Student: The target is a Novosphingobium protein containing a uroporphyrinogen III synthase domain, and the binder is a nanobody.

Target sequence: MNPPIVILRPEPGASASLQAAVALGLDAYAFPLFITAAREWDAPAPDAFDALLLGSANALRHGGEGLDAYAGKPAYCVGDVTTQAAVSRGLAVAGQGSGGLQDVLDKVSGHTRLLRLSGEERVTLCPPPGVTVEERVVYASLPAPMPMELARLMGVAALPGLIVMLHSGAAARHFVAECARLGLSRARIVAITIGPRVAQICDETGGWRDVLTASEPSDAAMLALARQTCQTETGLHGTGLDGGLAGQ

Starting nanobody: DVQLVESGGGLVQPGGSLRLSCAASGRTSSIAYMGWFRQAPGKEREFIGAIMWKYGITYYALSEKGRFTISRDNSKNTLYLQMNSLRPEDTAVYYCAAKLYSSLTDEDNYNYWGQGTLVTVSS

Predicted starting complex, target first:
Amino acid sequence: MNPPIVILRPEPGASASLQAAVALGLDAYAFPLFITAAREWDAPAPDAFDALLLGSANALRHGGEGLDAYAGKPAYCVGDVTTQAAVSRGLAVAGQGSGGLQDVLDKVSGHTRLLRLSGEERVTLCPPPGVTVEERVVYASLPAPMPMELARLMGVAALPGLIVMLHSGAAARHFVAECARLGLSRARIVAITIGPRVAQICDETGGWRDVLTASEPSDAAMLALARQTCQTETGLHGTGLDGGLAGQ
Amino acid sequence: DVQLVESGGGLVQPGGSLRLSCAASGRTSSIAYMGWFRQAPGKEREFIGAIMWKYGITYYALSEKGRFTISRDNSKNTLYLQMNSLRPEDTAVYYCAAKLYSSLTDEDNYNYWGQGTLVTVSS
């Protein structure tokens, strides 16, 4: 029996990871530990700013009717997902970067009054000389309690263990906090982390069967590692040599 | 393809009990979740609860107050809904549904549905 793959990232990422996991033949389930929620905001008039500054597609997904007047507005975006969301809302992408939002901001040309649409949790920006950045909070990422079906799944003795995919430090911290609140052991869990910072959080909390880091910070790399881990965990099930860490 | 056949509906007096059955056949290894829904006259379809098919782990709609119990019989590929302490407002067509692994990205939509079984609770 392959271990189940547990996906904790919020929507729409949870569905995307599930689709990819199913394409790989994995036994995957999504239990988002965070729900993205819209925040009420006062949309400035379109002539109050020159361009949008967007660090996440969530601003486009949750900006609501306030975005309707911005069709054709220039937008600076971080990454392909944000860019495609901006195009889908009718914005004119003026620049795209693959670094952080500060890197994109540093390369803004031809626009001096920017409107940043962001989540409640956001990095502080340093605008270049002659550029102003006005901010609106349009969404928040809210922690959700661990669903009882996930808690019960962790207790199924017949499983060889679980694989948990951790796409962020917030997810790792919240998962550990929920395990503590519910009295759940992580001793049968292999944590697959998107990068070294998340792996460090897992190492600091301890109690995992293993902590693995994807070869690159992508969902595809995490899923490839999950598939490899399923093959290894299935092969090791029932050895009887450890103190109860092998799929009991 | 998956086929779902419900049974067990009928007329029952208030305070009574019914057990609905849903027999699944076909490619049942492709099922991730099985669920129960109902639709009362003039109302939207309402989720009752579901089971993770492989593990038998159940969960219920937040509005559900513990009168209904979902279970399965692995040997018969059959899903059950035990309904106790029935009330006239439980009168509805009850549906069994299956959600496949390949369709988990379709939000919470279910791929296959039974024809429904009518439950009438009247004095």

Where do they meet?

Tutor: At a patch of helices, a strand and adjoining loops. Numbering each chain sequentially, without an antibody scheme, the target offers hydrophobic surface at Tyr29, Phe31 and Leu153, and charges at Asp27, Glu149 and Arg152. All structures and binding effects here are computed, and none is measured.

Student: The binder's Met52, in CDR2, rests against target Tyr29 and Phe31. Will tryptophan in place of Met52 let it engage the target more strongly?

Tutor: No, less strongly, by prediction. No reliable pose emerges, perhaps because the bulky indole cannot fit where flexible methionine does. The starting design remains the incumbent, our best so far.

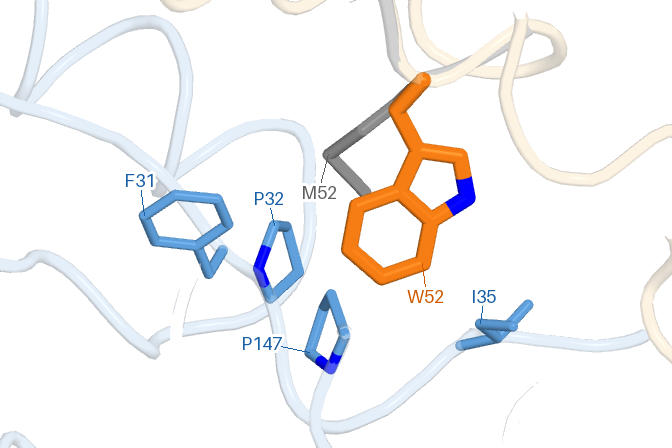
Tryptophan in place of Met52 near target Phe31 and Pro32, with the old binder overlaid on the new pose, the old side chain gray, the new orange and target residues blue. Only one of the repeated predictions is pictured each time, with dashes for its possible hydrogen bonds; the text goes by what most predictions agree on, which may be fewer bonds.

Student: Binder Tyr55 touches target Pro4, Tyr29, Leu153 and Leu159 and hydrogen-bonds to Asp27, while binder Tyr59 meets Glu149. Can a variant with arginine in place of Tyr55 and methionine in place of Tyr59 out-bind the incumbent?

Tutor: No, it is predicted to fall short. Its placement is uncertain. Losing the well-surrounded Tyr55 ring may hurt, but the two mutations cannot be separated.

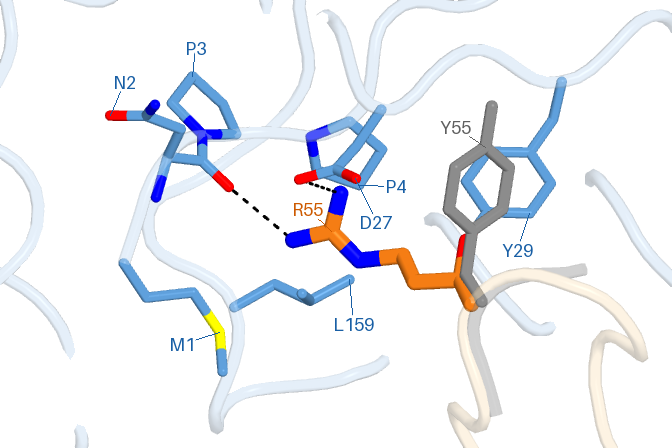
Arginine in place of Tyr55, poses overlaid, near target Pro4, Asp27 and Tyr29.

Student: The backbone of binder Thr58 hydrogen-bonds to target Arg152. Would a variant with glutamate in place of Thr58 bind less well than the incumbent?

Tutor: No, about as well in the model. Glutamate keeps that bond and adds a salt bridge to Arg152, which may only repay the cost of shedding water. Threonine stays.

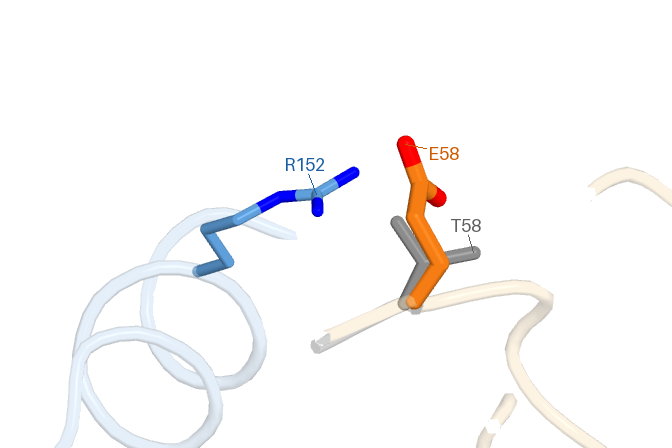
Glutamate in place of Thr58, with target Arg152.

Student: In CDR3, Tyr101 touches target Val22 and Tyr29 and hydrogen-bonds to Asp27 and Tyr29; binder Ser103 has no steady partner. Will threonine in place of both Tyr101 and Ser103 strengthen engagement?

Tutor: Yes, predicted binding is stronger, and this becomes the incumbent. Thr101 makes no lasting contact, and Thr103 grazes target Glu11, Ser15, Leu18 and Ala30. The pose shifts, and binder Ser102 now meets Tyr29 and hydrogen-bonds to the target's Ala28 backbone. That reseating may explain the gain, though neither mutation alone can be credited.

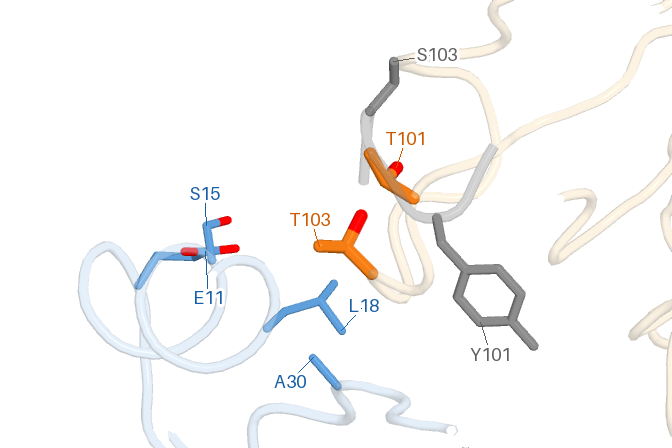
Threonine in place of Tyr101 and Ser103, poses overlaid, near target Ser15, Leu18 and Ala30.

Student: Binder Leu104 now lies against target Phe31 and Glu149. Can proline in place of Leu104 beat the incumbent?

Tutor: No, the prediction is a tie, so leucine stays. Proline only brushes Ala30 and Phe31; a stiffer loop might offset the reduced packing.

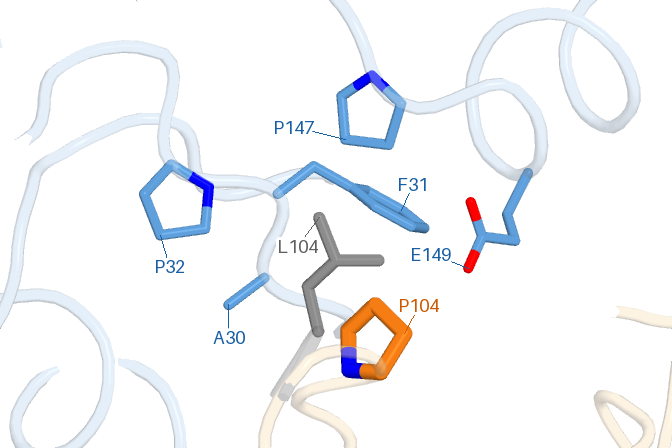
Proline in place of Leu104, with target Ala30, Phe31 and Glu149.

Student: Binder Asp106 has no stable target contact. Would phenylalanine in place of Asp106 weaken binding?

Tutor: No, this variant is expected to bind far better and becomes the incumbent. The ring lies against target Glu149, and binder Thr101 gains contact with Val22. Adding packing while removing a negative charge near a glutamate probably helps.

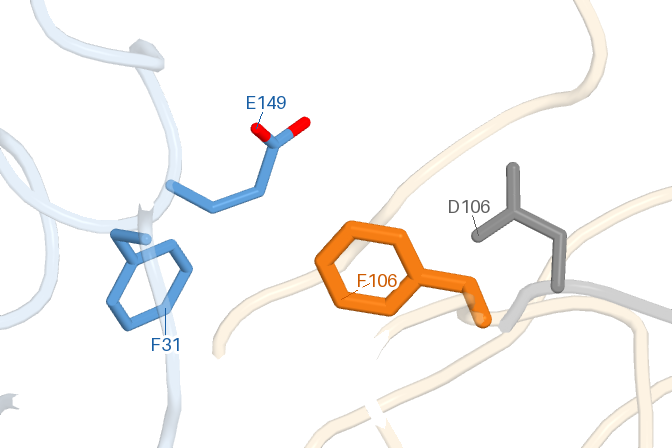
Phenylalanine in place of Asp106, poses overlaid, with target Phe31 and Glu149.

Student: Binder Thr105 lacks a steady partner, while Phe106 has target Glu149. Will isoleucine in place of Thr105 and aspartate in place of Phe106 make the binder engage more strongly?

Tutor: No, far less strongly, as computed. Neither new residue holds a contact, and binder Leu104 loses target Glu11. The returning aspartate is the likely culprit, given the previous variant, though isoleucine may contribute.

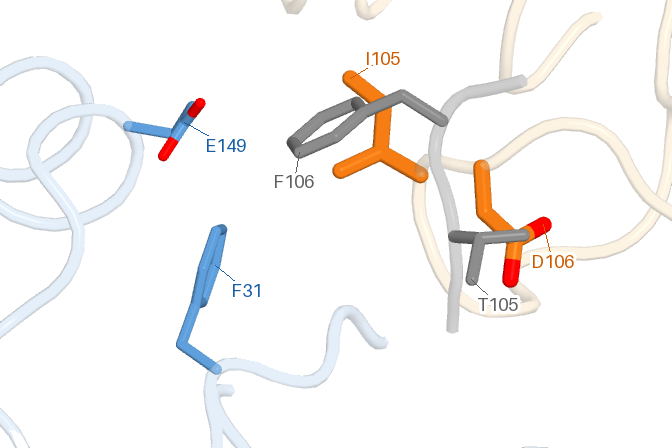
Isoleucine in place of Thr105 and aspartate in place of Phe106, with target Phe31 and Glu149.

Student: Binder Met52 currently touches target Tyr29 and Leu153. Can a variant with tyrosine in place of Met52 out-bind the incumbent?

Tutor: No, it falls far short in the prediction. As with tryptophan, there is no trustworthy pose, suggesting that a large rigid ring suits this spot poorly.

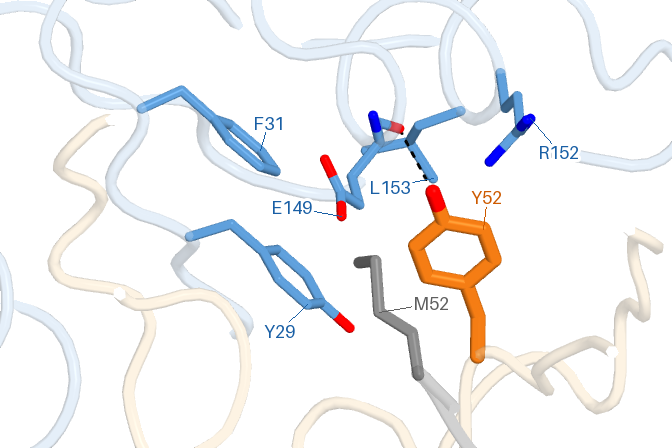
Tyrosine in place of Met52, with target Tyr29, Phe31 and Leu153.

Student: Binder Ile57 contacts target Glu149, Arg152 and Leu153, and Phe106 also meets Glu149. Would a variant with valine in place of Ile57 and tyrosine in place of Phe106 bind less well?

Tutor: No, it is predicted to bind better, and both mutations enter the incumbent. Valine keeps the same three partners, while tyrosine retains the packing and adds a hydrogen bond to Glu149. A hydroxyl suits a carboxylate, so that bond is a plausible cause, but valine's share is unknown.

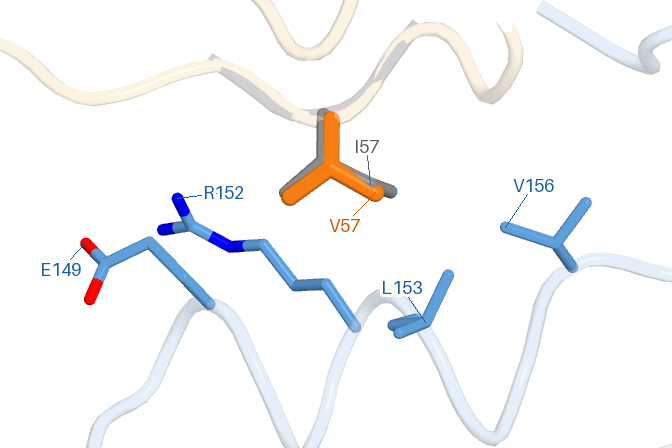
Valine in place of Ile57, with target Glu149, Arg152 and Leu153.

Student: Binder Met52 now touches target Tyr29, Phe31 and Leu153, and Tyr106 bonds to Glu149. Will phenylalanine in place of Met52 and lysine in place of Tyr106 strengthen engagement?

Tutor: No, modelled binding is weaker. Phe52 keeps those partners and adds Glu149, and other CDR2 contacts rearrange. Lys106 finds no steady partner despite its complementary charge. Either crowding at 52 or losing the tyrosine could be responsible.

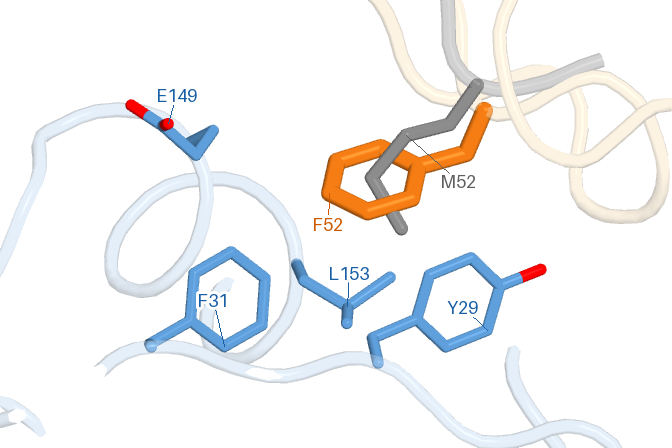
Phenylalanine in place of Met52, with target Tyr29, Phe31, Glu149 and Leu153.

Student: Binder Tyr59 leans on target Glu149, and Thr103 grazes target Leu18. Can asparagine in place of Tyr59 and valine in place of Thr103 outdo the incumbent?

Tutor: No, the variant is predicted to fall far short. Asn59 touches and hydrogen-bonds to Glu149, and Val103 settles against Leu18. However, Tyr106 loses its Glu149 bond and binder Leu104 loses target Pro32, so the local gains may come at CDR3's expense.

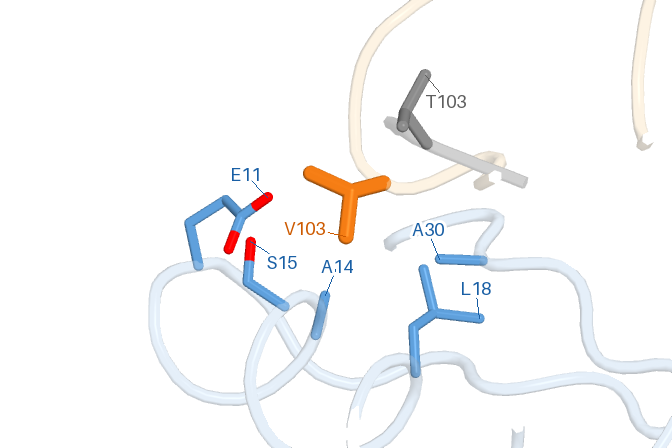
Valine in place of Thr103, with target Ser15, Leu18 and Ala30.

Student: Tyr33, in CDR1, touches target Tyr29, and binder Val57 meets Glu149, Arg152 and Leu153. Would a variant with phenylalanine in place of Tyr33 and alanine in place of Val57 bind less well?

Tutor: Yes, far less well, by prediction. Phe33 adds target Phe31 and Glu149, but Ala57 only skims the surface. The pose shifts, and binder Thr58 and Tyr106 lose their hydrogen bonds, although Tyr55 and Tyr59 gain others. Alanine may be too small to support CDR2, or the missing hydroxyl may matter.

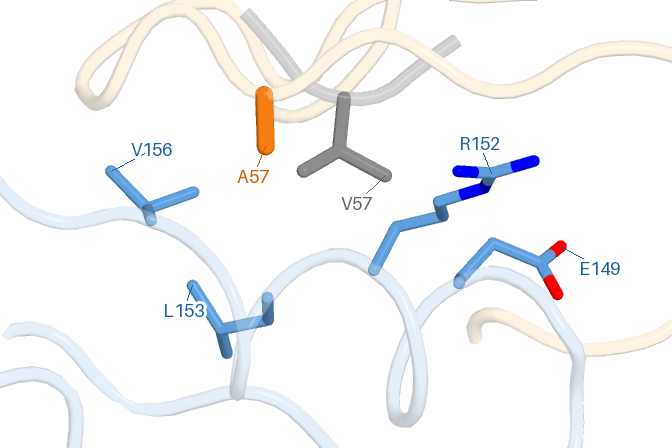
Alanine in place of Val57, with target Arg152, Leu153 and Val156.

Student: With binder Tyr33 against target Tyr29 and Thr103 just reaching Leu18, will phenylalanine in place of Tyr33 and isoleucine in place of Thr103 give stronger engagement?

Tutor: No, far weaker in the model. Phe33 adds Phe31, and Ile103 contacts target Glu11, Ala14 and Pro32. The binder shifts, with Tyr55 losing packing against Asp27 and Leu153, and Val57 against Glu149. Both Phe33 variants move and fare badly, which casts suspicion on that mutation without isolating it.

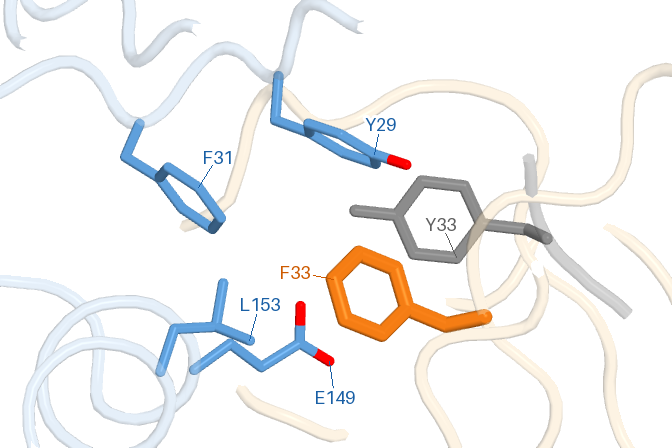
Phenylalanine in place of Tyr33, with target Tyr29 and Phe31.

Student: Binder Ser102 sits against target Tyr29. Can a variant with arginine in place of Ser102 out-bind the incumbent?

Tutor: No, its computed binding falls short. Arginine touches target Leu18, Val22 and Tyr29, forms a salt bridge with Asp27 and bonds to the Ala28 backbone. Tyr106 loses its hydrogen bond to Glu149, which may count, but the contacts do not fully explain the result.

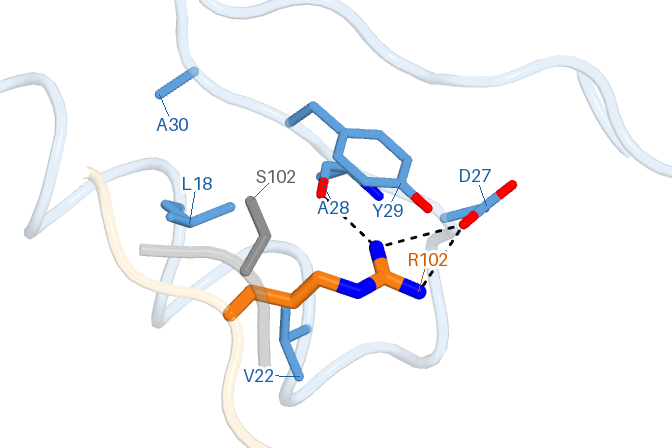
Arginine in place of Ser102, with target Val22, Asp27, Ala28 and Tyr29.

Student: Binder Lys54 forms a salt bridge with target Asp27, and Tyr59 rests on Glu149. Would tyrosine in place of Lys54 and lysine in place of Tyr59 weaken binding?

Tutor: Yes, the variant is expected to bind less well. Tyr54 has no lasting contact, and Lys59 forms a salt bridge with Glu149 while Tyr106 loses its bond there. The new bridge seemingly fails to cover both losses.

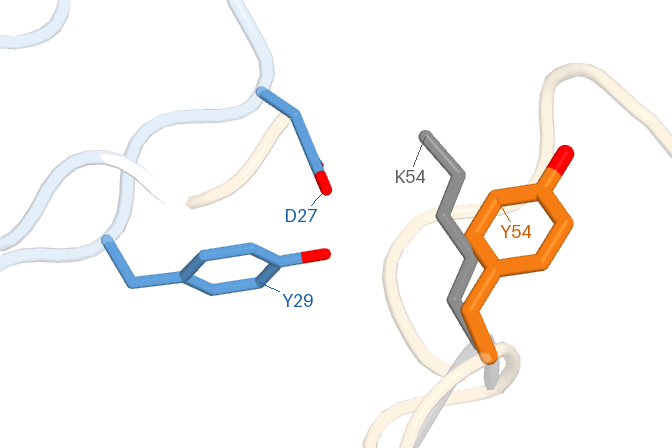
Tyrosine in place of Lys54, with target Asp27 and Tyr29.

Student: Which design comes out best overall?

Tutor: The one carrying Val57, Thr101, Thr103 and Tyr106. It is predicted to bind far better than the start, with a confidently modelled interface.

Its sequence: DVQLVESGGGLVQPGGSLRLSCAASGRTSSIAYMGWFRQAPGKEREFIGAIMWKYGVTYYALSEKGRFTISRDNSKNTLYLQMNSLRPEDTAVYYCAAKLTSTLTYEDNYNYWGQGTLVTVSS

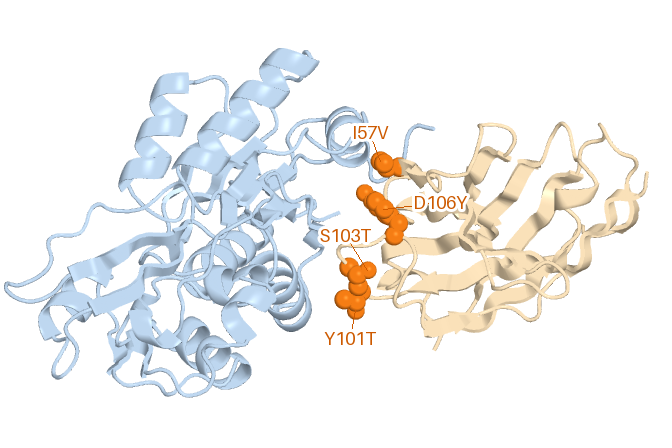
The whole final complex, with the target pale blue, the binder pale orange and side chains that differ from the start as orange spheres.

Student: What does this target want from a binder?

Tutor: The predictions favor a CDR2 that covers target Tyr29, Phe31 and Leu153, using flexible methionine at 52, tyrosine at 55 and a branched aliphatic residue at 57. Around these, binder Lys54 pairs with target Asp27, the Thr58 backbone bonds to Arg152, Tyr33 meets Tyr29, and Tyr59 meets Glu149. In CDR3, they favor small polar residues at 101 through 103 and an aromatic ring at 106, with tyrosine able to hydrogen-bond to Glu149.

They disfavor rings at 52, aspartate at 106 and arginine at 102. Lysine at 106, alanine at 57, hydrophobic residues at 103 and the replacements at 33, 54, 55 and 59 also look risky, though that evidence comes only from paired mutations. Extra contacts or salt bridges alone do not ensure a predicted gain, especially when the bond between binder Tyr106 and target Glu149 is lost.